A binder for this site on the STAS/SEC14 domain-containing protein from Flammeovirga had to cover a chemically mixed surface. Leucines and aromatic rings from helices and a strand lay among charged and polar side chains, so nonpolar surface had to be buried without stranding the polar groups around it. The structures and binding changes described here were all computed, not measured.

Target sequence: MYSQKLSEGSCYSILWDNQLEILKVIFQLDSQIIKNDFKKNFVSQIETIASKKPKKVIIDNNQQQHEIIQDLQWWMNVQYAEVFHNAKTQKLAWIVSNDFLQKYLLYNMITPEQLEGLLKTHYFSKEFDAIEWLKL

Starting design, a 78-residue minibinder: MTKAQEVHVEILRVQQTFRSRNKDDVLEQIDELREEAQEVLDELRAIENPTDDEAEDEILTRFNFDLLDTLEEMVKAQ

Every residue numbered 98 or higher below belongs to the target, and all lower numbers belong to the binder. The starting design laid helix 3 across the site, from Glu56 beside the target's Lys120 to Met74 beside Leu106, while helix 1 reached Tyr104 and Leu105. Each step altered the best design so far and was compared with it.

## Step 1: Leu12 and Glu56

The first step was Leu12→Pro + Glu56→Thr. Leu12, in helix 1, had grazed Tyr104, Leu105 and Asn108, while Glu56, in helix 3, had formed a salt bridge with Lys120. The pair was worth a look because it impaired predicted binding, and it was dropped. No reliable pose emerged. Proline may have disrupted helix 1, and threonine could not supply the negative charge, but the two effects were not separated.

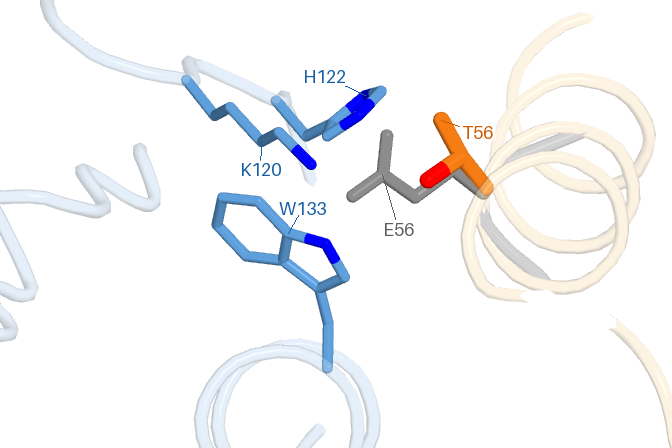
Glu56→Thr, laid onto the earlier design's pose, with target Lys120, His122 and Trp133; in close-ups the old side chain is gray, the new one orange and the target's residues blue. Each close-up shows one of several predicted models, with close polar atoms joined by dashes; the text follows the consensus of the predictions, so the two can differ.

## Step 2: Phe63

Phe63→Met replaced a ring in the middle of helix 3 that had rested against Leu101, Tyr104 and Tyr123. The predicted effect was weaker binding, so the starting design stayed. The variant could not be placed with confidence. Methionine is also hydrophobic, but its flexible chain probably substituted poorly for a flat, rigid ring among aromatic neighbours.

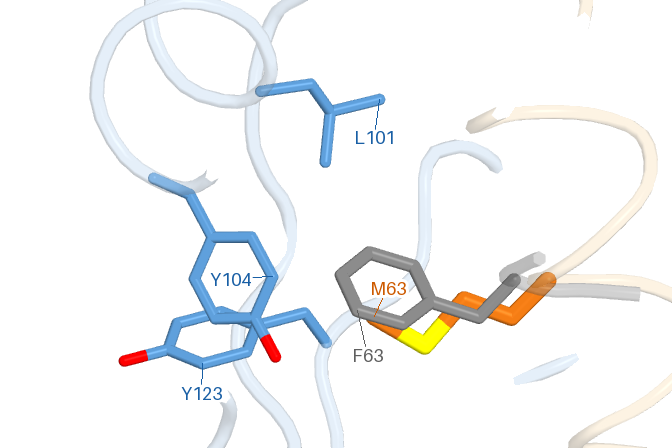
Phe63→Met with target Leu101, Tyr104 and Tyr123.

## Step 3: Met74

Met74→Pro changed a residue near the end of helix 3 that had lain against Gln102, Leu105 and Leu106. Predicted affinity afterwards stood far above that of the starting design, and the variant became the best design so far.

Pro74 only brushed Gln102. Elsewhere Gln15 reached Leu106, Ala55 met Leu136 and Glu56 met Trp133, while Ile59 left His122. The binder may have settled a little differently, but the contacts did not clearly explain so large a gain.

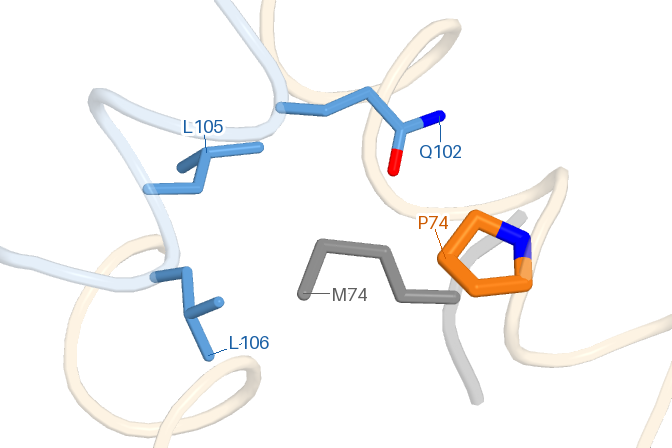
Met74→Pro with target Gln102, Leu105 and Leu106.

## Step 4: Arg62 and Phe63

Arg62→Val + Phe63→Asp altered adjacent residues of helix 3. Arg62 had formed salt bridges with Asp129 and Glu132, and Phe63 now sat against Leu101, Tyr123 and Phe124. Swapping in the pair left a far weaker binder in the prediction, and it was discarded. No dependable pose remained. Losing the positive charge beside acidic residues and pushing a carboxylate into a nonpolar patch were both plausible causes.

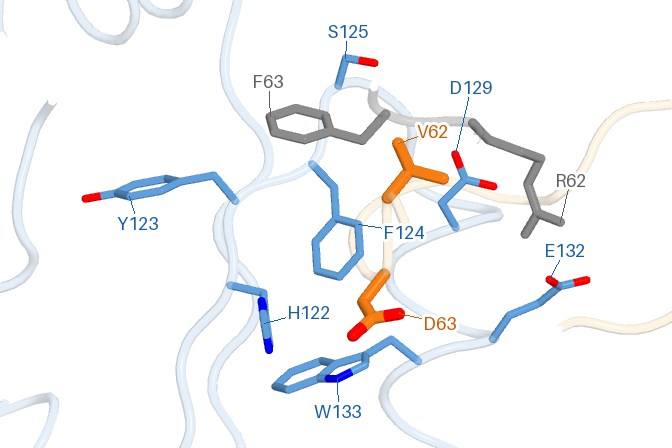
Arg62→Val + Phe63→Asp, laid onto the earlier design's pose, with target residues including Tyr123, Phe124, Asp129 and Glu132.

## Step 5: His8, Gln15 and Phe63

His8→Ile + Gln15→Met + Phe63→Leu involved both contacting helices. In helix 1, His8 had hydrogen-bonded to Tyr104 and Gln15 had touched Leu105 and Leu106; Phe63 still met Leu101, Tyr123 and Phe124. The combination was notable for severely impairing predicted binding and was not kept. Its placement was uncertain. Isoleucine could not make the histidine's hydrogen bond and leucine lacked the ring, though no single substitution could be blamed.

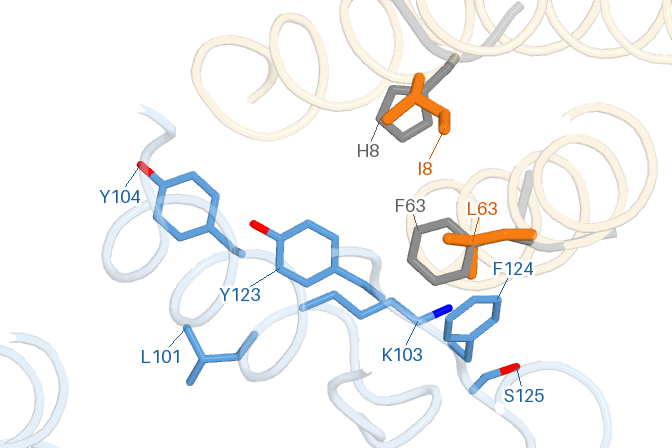
Phe63→Leu and His8→Ile with target residues including Leu101, Tyr104, Tyr123 and Phe124.

## Step 6: Pro74

Pro74→Thr replaced the proline that had just skimmed Gln102. The expected effect was much weaker binding, so proline stayed. No trustworthy pose was found, and the loss of so faint a contact could not account for that. Evidently the gain in step 3 had not come simply from having a smaller side chain here.

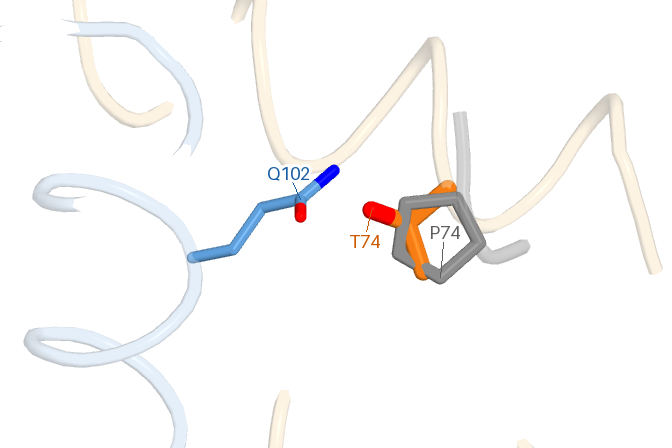
Pro74→Thr with target Gln102.

## Step 7: Ile59, Phe63 and Leu71

Ile59→Val + Phe63→Leu + Leu71→His fell along helix 3. Ile59 had nestled against Phe124, Glu132 and Trp133, Phe63 against Leu101, Tyr123 and Phe124, and Leu71 had lightly touched Leu105. Computed affinity stood far below that of the best design so far, which was retained. Again the binder had no well-defined position. Shrinking two central side chains while making a third more polar probably weakened the hydrophobic face as a whole.

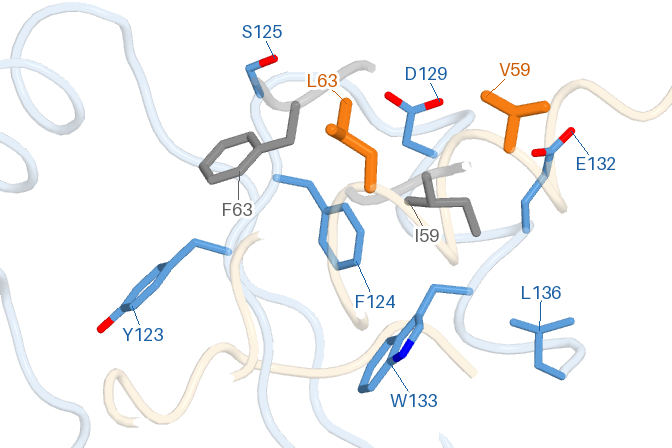
Phe63→Leu and Ile59→Val, laid onto the earlier design's pose, with target residues including Tyr123, Phe124, Glu132 and Trp133.

## Step 8: Asp66

Asp66→Glu lengthened an acidic side chain in helix 3 that had hydrogen-bonded to Ser125 and paired with Lys126, both in a target loop. Swapping it in gave a stronger predicted binder, and it was carried forward.

Glu66 kept the Ser125 bond and touched Leu101, though it lacked the salt bridge in this model. Glu56 and Ile59 gained contact with His122, while the Gln15–Leu106, Ala55–Leu136 and Ile59–Glu132 contacts lapsed. The extra methylene may have let the side chain reach the loop while covering some nonpolar surface.

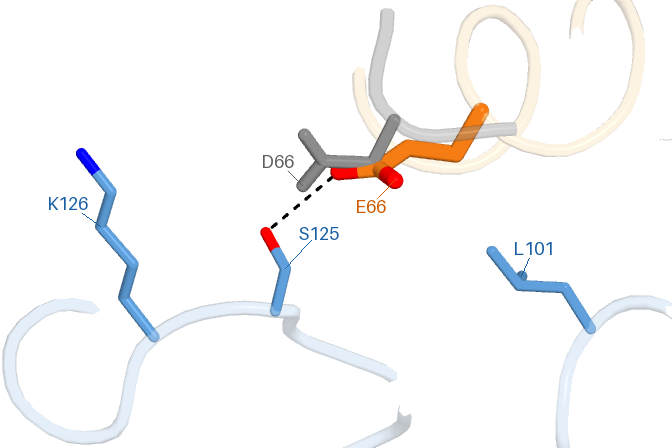
Asp66→Glu with target Leu101, Ser125 and Lys126.

## Step 9: Asp53

Asp53→Phe put a ring near the start of helix 3, where the aspartate had only grazed Lys120. The substitution deserved attention because it sharply impaired modelled binding, and it was rejected. No convincing pose was obtained. The acid may have offered a useful attraction to the lysine, or stabilized the helix's first turn, as aspartates often do.

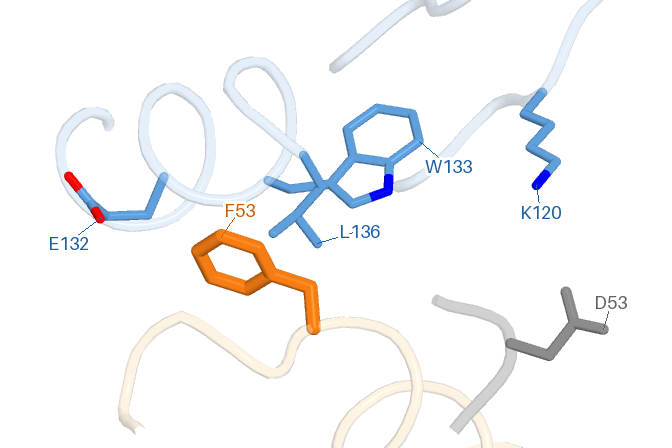
Asp53→Phe, laid onto the earlier design's pose, with target Lys120, Glu132, Trp133 and Leu136.

## Step 10: Gln15 and Pro74

Gln15→Ala + Pro74→Met shortened a helix 1 residue touching Leu105 and restored methionine where proline by now had no steady target contact. The predicted effect was stronger binding, and both substitutions were kept.

Ala15 still touched Leu105, and Met74 again covered Gln102, Leu105 and Leu106. Leu12 settled against Tyr104, and Thr70 hydrogen-bonded to Asn98. Alanine may have let helix 1 fit more closely, but neither substitution was isolated. Given step 3, the preference at position 74 seemed to depend on the surrounding sequence.

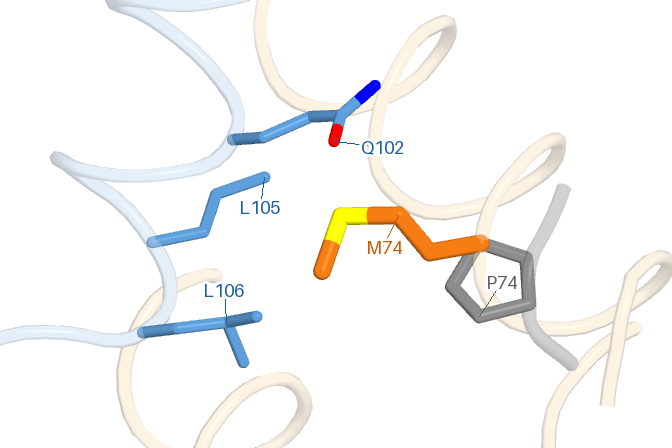
Pro74→Met with target Gln102, Leu105 and Leu106.

## Step 11: Arg19 and Phe63

Arg19→Gln + Phe63→Met combined a loop residue that had brushed Leu106 with the ring lying against Leu101, Tyr104 and Tyr123. Predicted affinity stood far below that of the best design so far, and the pair was dropped.

Gln19 still brushed Leu106, but Met63 only skimmed Leu101 and Tyr123. Glu56 lost Lys120 and His122, while Asp52 and Ala55 met Leu136 and Ile59 met Glu132. As in step 2, methionine apparently failed to fill the ring's space.

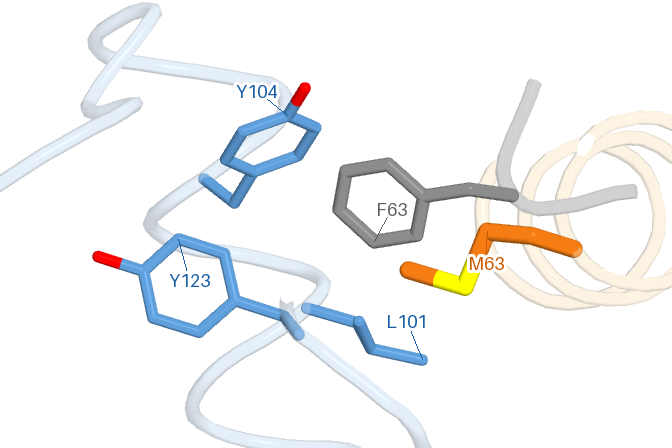
Phe63→Met with target Leu101, Tyr104 and Tyr123.

## Step 12: Glu56, Phe63 and Glu73

Glu56→Ala + Phe63→Ser + Glu73→Leu spanned helix 3. Glu56 had formed a salt bridge with Lys120, hydrogen-bonded to Trp133 and touched His122. Phe63 had met Leu101, Tyr104 and Tyr123, and Glu73 had grazed Asn98. Swapping in all three left a much weaker binder in the model, so none was kept.

The pose shifted. Ala56 just reached Trp133 and Leu136, Ser63 bonded to the Tyr123 backbone and touched Phe124, and Leu73 had no steady partner. His8 and Leu12 left Tyr104 for Tyr123 and Met109, respectively. The new contacts seemingly could not make up for the lost ring and charge pair.

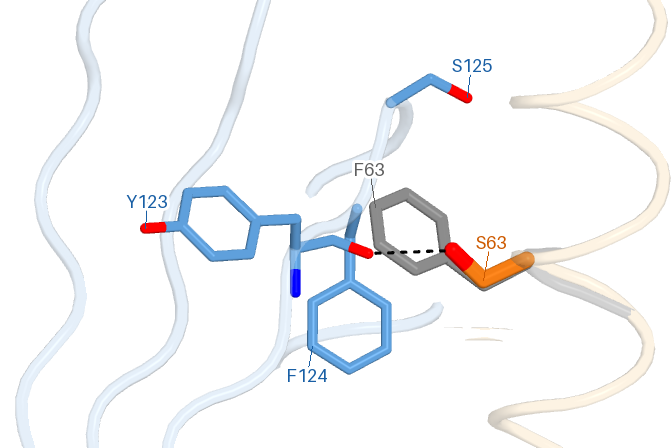
Phe63→Ser, with the old binder laid onto the new pose, beside target Tyr123, Phe124 and Ser125.

## Step 13: Glu73

Glu73→Gln removed the charge from a residue late in helix 3 that had lightly touched Asn98. It was informative because it did not appreciably move predicted binding, and it was not adopted. Gln73 made the same faint contact, suggesting that the charge mattered little at this edge.

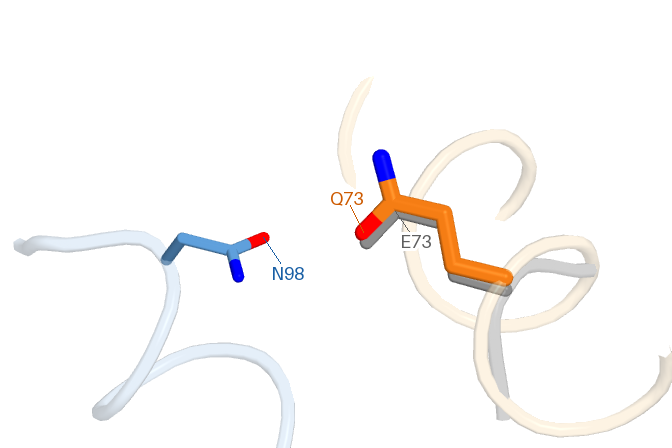
Glu73→Gln with target Asn98.

## Step 14: Gln16

Gln16→Lys added a positive charge to helix 1 at a position with no steady target contact. The expected effect was binding neither stronger nor weaker, and the design stayed as it was. Lys16 found no partner either, which probably explained the indifference.

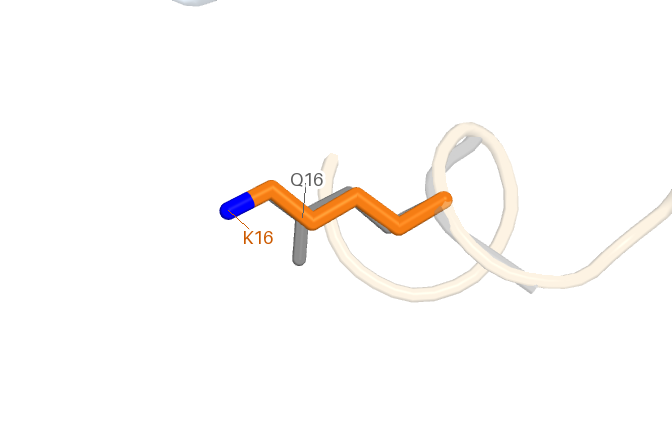
Gln16→Lys, with no target residue close enough to be drawn.

## Step 15: Asp53

Asp53→Ser put a small, neutral side chain in place of the acid that had skimmed Lys120. Computed affinity stood below that of the best design so far, so aspartate stayed. Ser53 had no lasting target contact, and Glu66 lost touch with Leu101. Since both serine and phenylalanine fared worse, the negative charge itself may have mattered here.

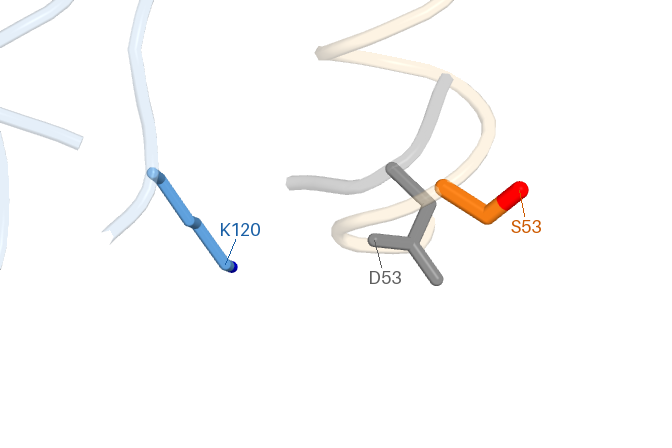
Asp53→Ser with target Lys120.

## Step 16: Arg19

Arg19→Gln changed only the loop residue that had brushed Leu106. Swapping it in left an about equally good predicted binder, and it was not carried forward. Gln19 had no steady contact. Glu66 again left Leu101, so that contact was unlikely to explain step 15. The result also pointed to Phe63→Met as the main cause of the loss in step 11.

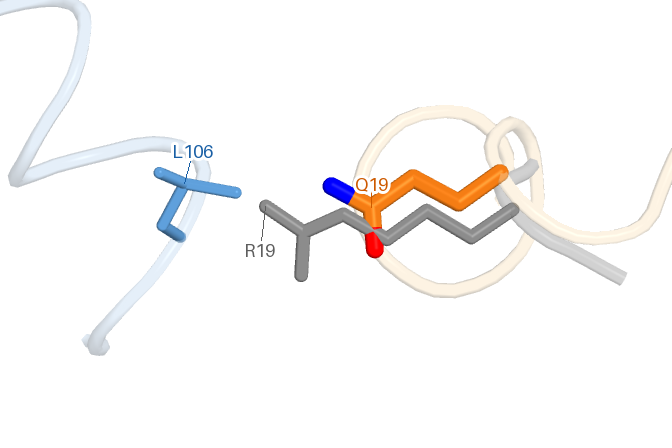
Arg19→Gln with target Leu106.

## Step 17: Gln16, Asn64 and Glu73

Gln16→Lys + Asn64→Val + Glu73→Gln joined two substitutions already tried with another in helix 3. Neither Gln16 nor Asn64 had steadily touched the target, and Glu73 had grazed Asn98. The set was worth a look because it improved predicted binding, and all three were kept.

Gln73 now hydrogen-bonded to Asn98, Lys16 brushed Asn108, and Val64 made no steady contact. Ala55 met Leu136 and Ile59 met Asp129 and Glu132. Glu56 and Ile59 left His122, and Glu56 lay less closely against Lys120. Because Lys16 and Gln73 had each been neutral alone, valine may have acted indirectly, or the gain may have needed the combination.

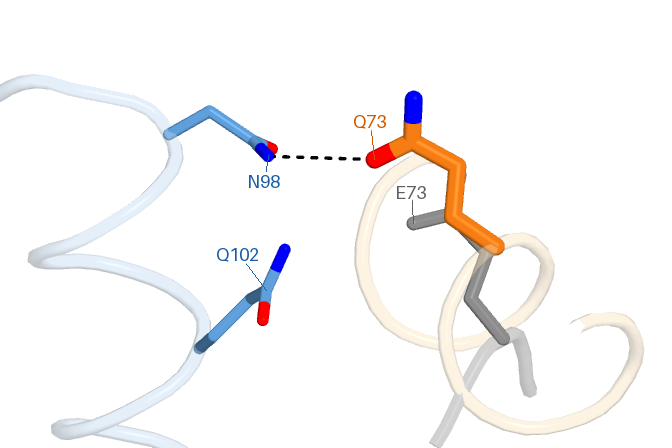
Glu73→Gln with target Asn98 and Gln102.

## Step 18: Ile11 and Gln73

Ile11→Tyr + Gln73→Thr altered a helix 1 residue that had skimmed Leu105 and the glutamine bonded to Asn98. The predicted effect was far weaker binding, and the pair was discarded.

Neither new residue held a target contact. His8 lost its bond to Tyr104, Leu12 left that ring and Ala15 left Leu105, although Asp52 met Leu136 and Glu66 bonded to Ser125. The bulky tyrosine may have displaced helix 1, and threonine was probably too short to reach Asn98, but their shares were unknown.

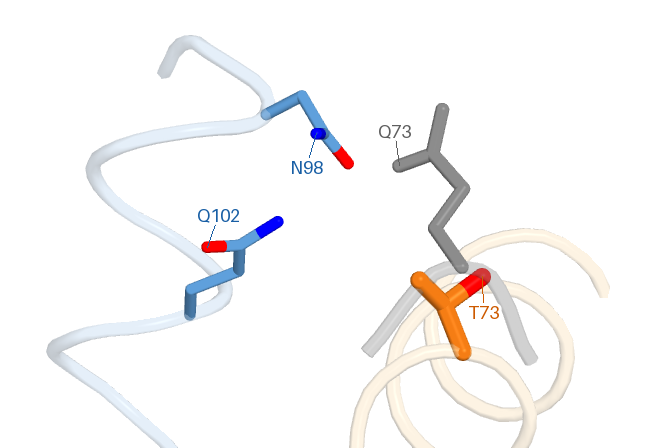
Gln73→Thr with target Asn98 and Gln102.

## The resulting design

The best design overall came from step 17 and differed from the start by Gln15→Ala + Gln16→Lys + Asn64→Val + Asp66→Glu + Glu73→Gln. Its predicted binding was far stronger than the starting design's, and its interface was modelled with confidence.

Final sequence: MTKAQEVHVEILRVAKTFRSRNKDDVLEQIDELREEAQEVLDELRAIENPTDDEAEDEILTRFVFELLDTLEQMVKAQ

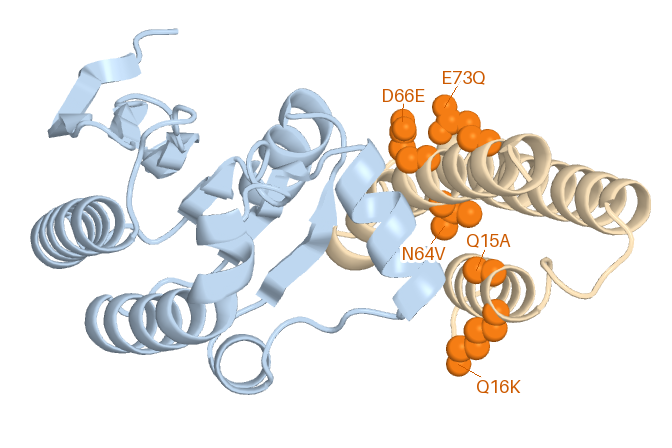
The whole final complex, with the target pale blue, the binder pale orange and the side chains that differ from the start as orange spheres.

## What the target wanted

The predictions favored a hydrophobic stripe along helix 3, centred on an aromatic ring at position 63 against Leu101, Tyr123 and Phe124. Every variant lacking Phe63 fared worse, even with another hydrophobic side chain there. Ile59 and Leu60 extended the stripe over Phe124 and its neighbours, while Leu67, Thr70 and Met74 covered the target helix around Leu105. Position 74 depended on context: proline helped early, methionine returned alongside Ala15, and threonine did badly.

Around that stripe, the favored design matched charges: Glu56 with Lys120, Arg62 with Asp129 and Glu132, and Glu66 with Lys126. Glutamate was preferred to aspartate at 66, and Asp53 was worth keeping despite its faint contact. Thr70 and Gln73 offered hydrogen bonds to Asn98, and helix 1 contributed His8 and Leu12 at Tyr104 and a small Ala15 at Leu105. Positions 16 and 19 tolerated the polar replacements tried.

The predictions argued most clearly against replacing Phe63 or removing the acid at 53. Less certainly, since these came only in combinations, they disfavored stripping the charge from 56 or 62, shortening 59 or 73, and putting proline at 12 or a bulky ring at 11.